Q: The target is A-type ATP synthase subunit F, from the TACK group of archaea. Its sequence, which may be one domain of the protein, is: MHIALVGDYDTVIGFKLAGVSRAYTVSNASEAENIIRKLSRDPDIAIIVVTESIASQIRDFLRQFYEKTRPVIVEVPDKRGPVPTVEFVKDLIRRTVGVEIIFG
The binder is a minibinder of 90 residues. Its starting sequence, which serves as the first baseline, is: NDEEEVKDTKENLAAIAELKENMDKRVEEVEDPEKKKALKKWAFYLLLRLVQRVFEVFAANIDKYSEEDRKEIAKMMLDFLDNLEESAKQ

Computed backbone of the complex, before any changes:
Amino acid sequence: MHIALVGDYDTVIGFKLAGVSRAYTVSNASEAENIIRKLSRDPDIAIIVVTESIASQIRDFLRQFYEKTRPVIVEVPDKRGPVPTVEFVKDLIRRTVGVEIIFG
Amino acid sequence: NDEEEVKDTKENLAAIAELKENMDKRVEEVEDPEKKKALKKWAFYLLLRLVQRVFEVFAANIDKYSEEDRKEIAKMMLDFLDNLEESAKQ
Repeated sequence: MHIALVGDYDTVIGFKLAGVSRAYTVSNASEAENIIRKLSRDPDIAIIVVTESIASQIRDFLRQFYEKTRPVIVEVPDKRGPVPTVEFVKDLIRRTVGVEIIFG
Repeated sequence: NDEEEVKDTKENLAAIAELKENMDKRVEEVEDPEKKKALKKWAFYLLLRLVQRVFEVFAANIDKYSEEDRKEIAKMMLDFLDNLEESAKQ
């Protein structure tokens, strides 16, 4: 299972340097929708990362994927914004699945 | 149905774990200390955001998972986050 990226040229280059080989440059909403639709039918693609600037242009299109377990759509900011701490995410997980995990 | 959601979520987490392994290798290849530090920080935040998003989808579909599957998936996420924290100390 693989992770794909759809975004602008500079972001694609950065992700490729970080080891994401399935990174696709798009310059407009139509191109983005076309490649995401294709990737969503690819059995090897589990997660599609979309840059915030592109995602904002295709919000209505992305809504069909919001709660799907495959593919999972992840938006990343073009600029750094607030990021949760690891402990914050751990606490959310523990609270969601209940008390039986507290000793594990 | 429910079995497919469990399978998908486990495959999502496996894909994130594989990405971390690849990113760890790429970080090791960087010679410039400032670029290496920046790549490590970027990789850490990307991986954390990926796990958070998979968790959000899991939580949105929580009723489709048995109690046993919920515990297993939560343990997988927590174990990955422990591993991510440990890697960040280096």
Where does the binder sit, and how is binding judged?

A: Three binder helices cover a largely nonpolar face of the target. Helix 1 runs along the target's M1, I3, I47, A18 and T69. Helix 2 is central, lying over F15, the strand residues V72 and V74, and the helix that carries V86, V89, L92 and I93. Helix 3 meets that same helix at K90, I93 and V97. The complexes are computed models, and each verdict on binding reflects how favorable the modelled interface looks; nothing here is measured, so real binding remains unknown.

Q: Start with R53F, in the middle of helix 2. What does it do?

A: Predicted binding is weaker. In the baseline, R53's side chain H-bonds to the target's backbone at Y66 and I73 and packs against V74. F53 lies against V72, I73 and V74 but makes no H-bond. The likely reason is that extra nonpolar contact doesn't repay the lost polar ones. The baseline stays as it was.

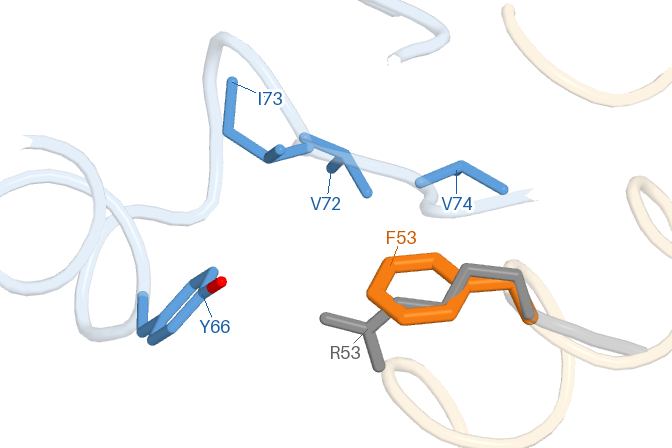
R53F, with the old side chain in gray, the new one in orange, and the target's Y66, V72, I73 and V74 in blue. Only one of the repeated predictions is pictured each time, with dashes for its possible hydrogen bonds; the text counts only contacts that most of the models share.

Q: The next variant joins three changes: E5L + Q52N + R53L. E5 is on helix 1, against the target's T69, and Q52 is on helix 2, against P84 and V89.

A: This variant is far less likely to bind, by the model. The prediction doesn't settle on a placement for the binder, so there are no new contacts to read. L53 cannot make R53's H-bonds, which may contribute, but the three changes can't be separated. The baseline is unchanged.

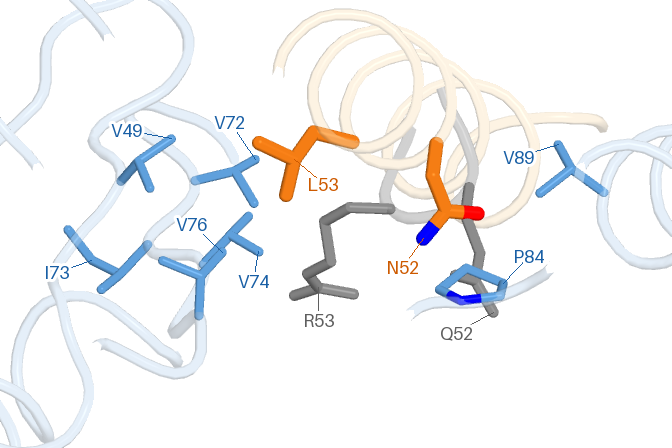
R53L and Q52N, near the target's V49, V72, I73, V74, V76, P84 and V89.

Q: What about D8E, near the start of helix 1?

A: No real difference is predicted. D8 H-bonds to the target's T69 and touches both T69 and R70. E8 keeps the H-bond and the contact with R70, though it no longer packs against T69, and nearby N12 loses I47. Both side chains are acidic, which probably explains why so little changes. D8 stays.

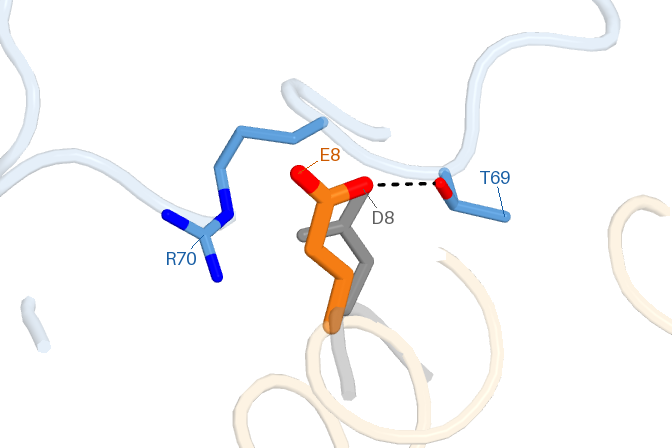
D8E, beside the target's T69 and R70.

Q: Now M23Y + K71M + A74W. In the baseline M23 packs against the target's A18, K71 against E100 and I101, and A74 against V97.

A: The model rates this variant level with the baseline, which is kept. Y23 still meets A18, M71 has no steady contact, and W74 reaches I93 as well as V97. Gains and losses may offset each other, but the combination doesn't show what each change does.

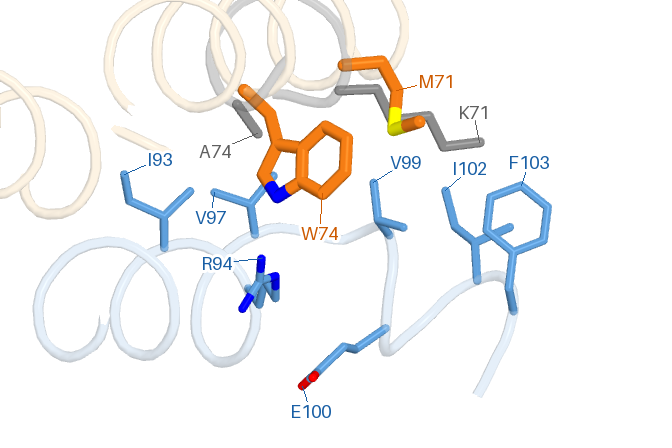
A74W and K71M, near the target's I93, R94, V97, V99, E100, I102 and F103.

Q: K7Q changes a helix 1 residue with no steady contact to the target. Does it matter?

A: Hardly at all, by the model. Q7 has no steady contact either. Neighboring D8 picks up a salt bridge with the target's R70, yet predicted binding doesn't improve. With nothing touching the target before or after, a neutral result is unsurprising. K7 stays.

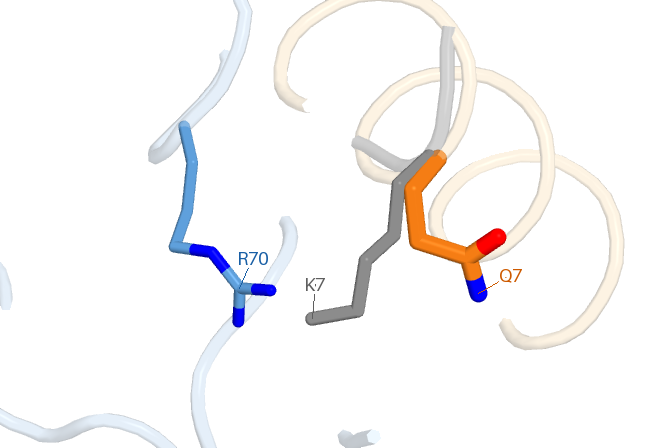
K7Q, with the target's R70.

Q: L46W + Q52I + V54W puts three changes into helix 2. L46 packs against the target's F15, Q52 against P84 and V89, and V54 only grazes I47 and V72.

A: Together they are expected to hurt badly. Again the model finds no settled placement, so the new contacts are unknown. Two tryptophans add a lot of bulk to the central helix, which may be hard to fit, but no single change can be blamed. The baseline stands.

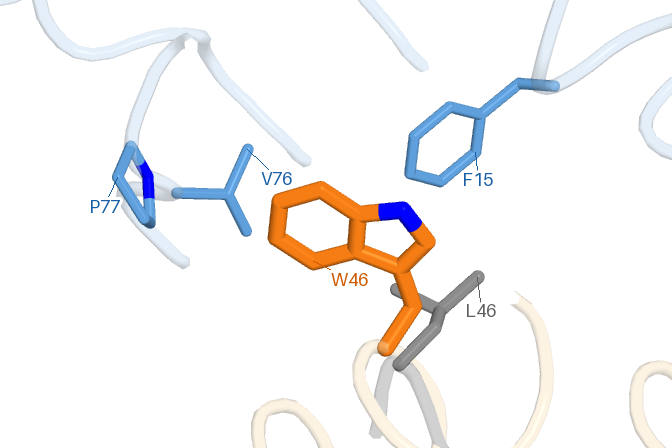
L46W, near the target's F15, V76 and P77.

Q: A60I enlarges a small residue further along helix 2, where A60 touches the target's E67.

A: Predicted binding is stronger, so A60I joins the baseline. I60 still touches E67 and now reaches Y66 too; elsewhere, R49 gains an H-bond to the backbone of E75. The larger nonpolar side chain probably helps by covering more of the target's surface.

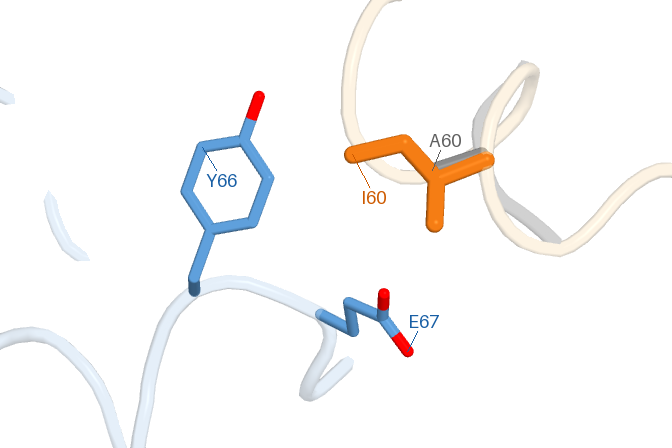
A60I, against the target's Y66 and E67.

Q: On helix 3, E85F replaces a charged residue that packs against the target's V86, forms a salt bridge with K90 and sits near the like charge of E87.

A: This one comes out even. F85 keeps V86 but gives up the salt bridge. It also removes the negative charge near E87, so a lost attraction and a lost repulsion may roughly cancel. E85 remains in the baseline.

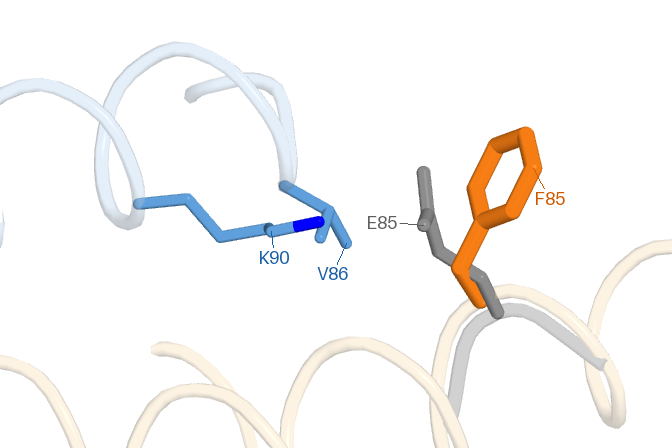
E85F, near the target's V86 and K90.

Q: F44N swaps an aromatic residue on helix 2, packed against the target's V86, for a small polar one.

A: The model sees no meaningful change. N44 has no steady contact with the target, while its neighbor Y45 gains P77. V86 is also covered by L48 and E85, which may be why F44 can be spared. F44 is kept.

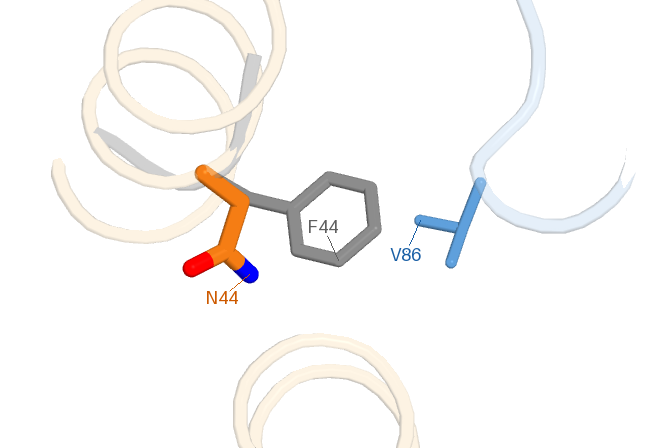
F44N, with the target's V86.

Q: What of N12A on helix 1? N12 packs against the target's I47, and its side chain H-bonds to the backbone of T69.

A: It is more likely to bind, by the model, and the change is carried forward. A12 keeps I47 but loses the H-bond, while Q52 regains contact with P84. A small nonpolar residue may simply suit I47 better, though the contacts alone don't fully explain a gain.

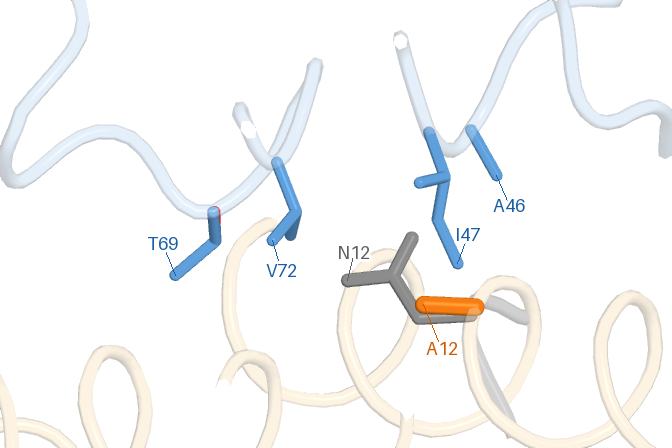
N12A, near the target's A46, I47, T69 and V72.

Q: L78F, on helix 3, puts an aromatic ring where leucine packs against the target's K90, I93 and R94.

A: Predicted binding stays about the same. F78 holds all three contacts and adds I102. One more nonpolar neighbor is apparently not enough to shift the prediction, and L78 is retained.

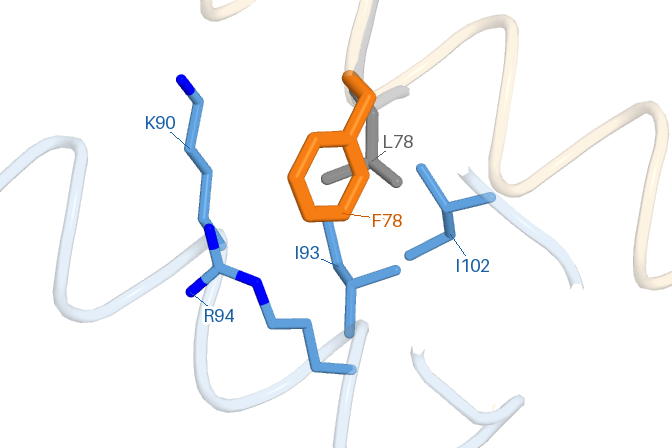
L78F, against the target's K90, I93, R94 and I102.

Q: Next, L78F returns with two helix 2 changes: L46F + F55V + L78F. L46 packs against the target's F15, and F55 against L92, I93 and T96.

A: This combination is expected to help, and all three changes enter the baseline. F46 keeps F15 and adds V49 and V76. V55 gives up T96, but F58 and A59 now meet it, and F78 again reaches I102. Since L78F alone is neutral, the gain probably involves the helix 2 changes, but the credit can't be divided further.

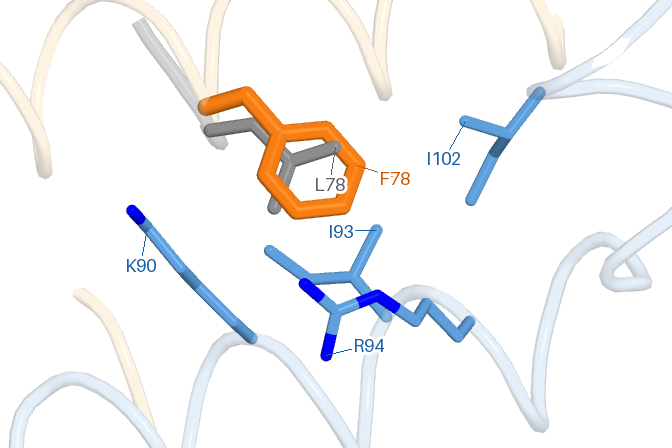
L78F, as part of the combined variant, with the target's K90, I93, R94 and I102.

Q: R53K keeps the positive charge at position 53. Is that enough?

A: No: predicted binding is much weaker. K53 packs against the target's V72, I73 and V74, but R53's H-bonds to the backbone of Y66 and I73 are gone. As with R53F, losing them is the likely cause, and charge doesn't substitute for them. R53 stays.

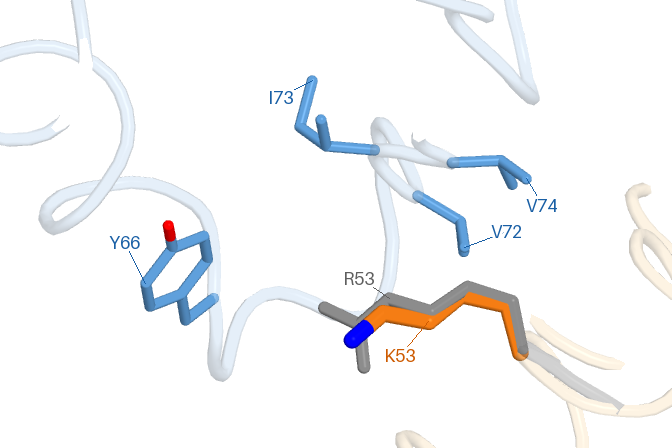
R53K, near the target's Y66, V72, I73 and V74.

Q: N61T is a change near the end of helix 2. N61's side chain H-bonds to the backbone of the target's E67 and packs against T69.

A: The variant is less likely to bind, by the model. T61 still packs against T69 but loses the H-bond to E67, and that loss plausibly accounts for the drop. The baseline keeps N61.

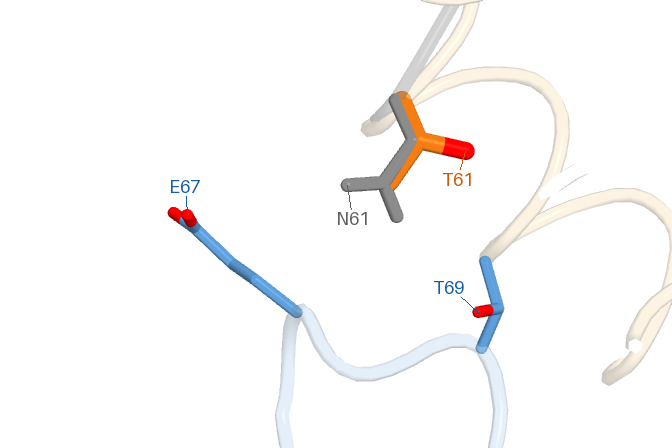
N61T, beside the target's E67 and T69.

Q: E11Y exchanges an acidic helix 1 residue for a large aromatic one, facing the target's M1.

A: There is little to choose between them. E11 and Y11 both pack against M1, and the bigger side chain finds no further steady contact, which fits the flat result. E11 stays.

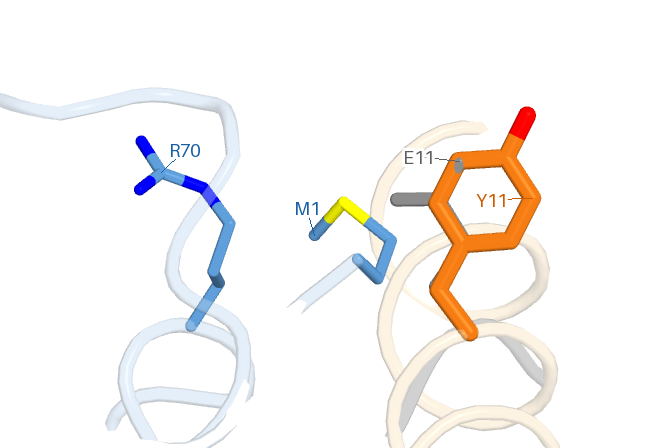
E11Y, near the target's M1 and R70.

Q: K71R keeps the charge on helix 3, where K71 packs against the target's I101.

A: Predicted binding doesn't move. R71 still packs against I101 and adds an H-bond to its backbone, yet gains nothing by it. This edge of the interface may contribute little. K71 is kept.

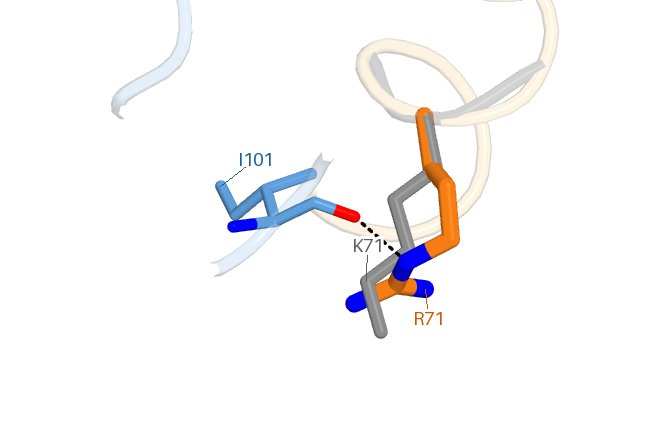
K71R, with the target's I101.

Q: V57Q places a polar side chain on helix 2, where V57 packs against the target's T69 and V72.

A: It is expected to hurt severely. Q57 gains H-bonds to the backbone of Y66 and K68 and still touches V72, but loses T69, and R26 loses G19. A polar side chain probably suits this nonpolar spot poorly, even with new H-bonds. V57 stays.

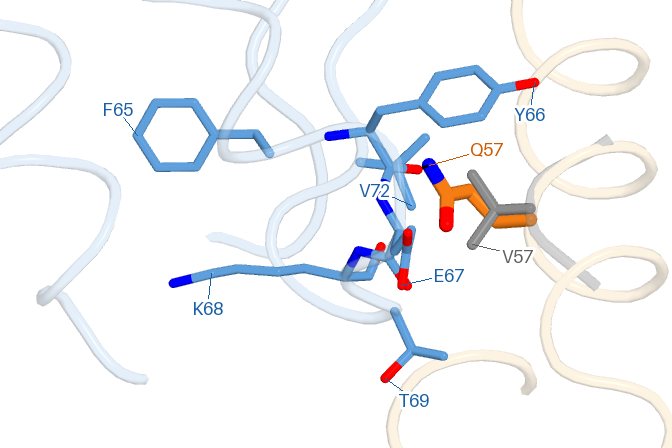
V57Q, near the target's F65, Y66, E67, K68, T69 and V72.

Q: Which design ends up as the overall best?

A: The baseline carrying N12A, L46F, F55V, A60I and L78F, with predicted binding far stronger than the starting design's. Its sequence is: NDEEEVKDTKEALAAIAELKENMDKRVEEVEDPEKKKALKKWAFYFLLRLVQRVVEVFAINIDKYSEEDRKEIAKMMFDFLDNLEESAKQ

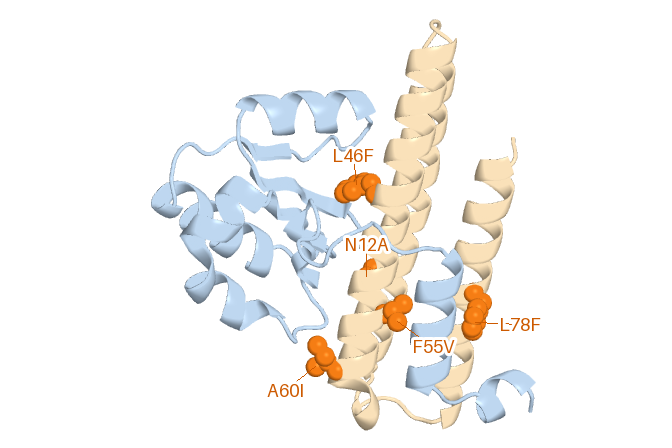
The whole final complex, with the target in pale blue, the binder in pale orange, and the side chains that differ from the start as orange spheres.

Q: So what does this target want from a binder?

A: The predictions favor a nonpolar central helix with a few well-placed polar side chains. Position 53 wants arginine, H-bonded to the backbone of the target's Y66 and I73: phenylalanine and lysine both lose those bonds and do worse, and leucine fails in a combination. Position 61 favors asparagine, H-bonded to E67's backbone. Position 57 wants a compact nonpolar residue against T69 and V72, and position 60 gains from isoleucine over E67.

H-bonds are not valuable everywhere, though: alanine beats asparagine at position 12, beside I47. F46, V55 and F78 work as a set against F15, the V49 and V76 strands, and the helix around I93, with their separate shares unknown.

Positions 7, 8, 11, 44, 71 and 85 tolerate the single changes tried, so they are weaker places to seek gains. What to avoid is replacing R53 or N61, or putting a polar group at 57. Crowding helix 2 with tryptophans also looks risky, though that rests on one combined variant.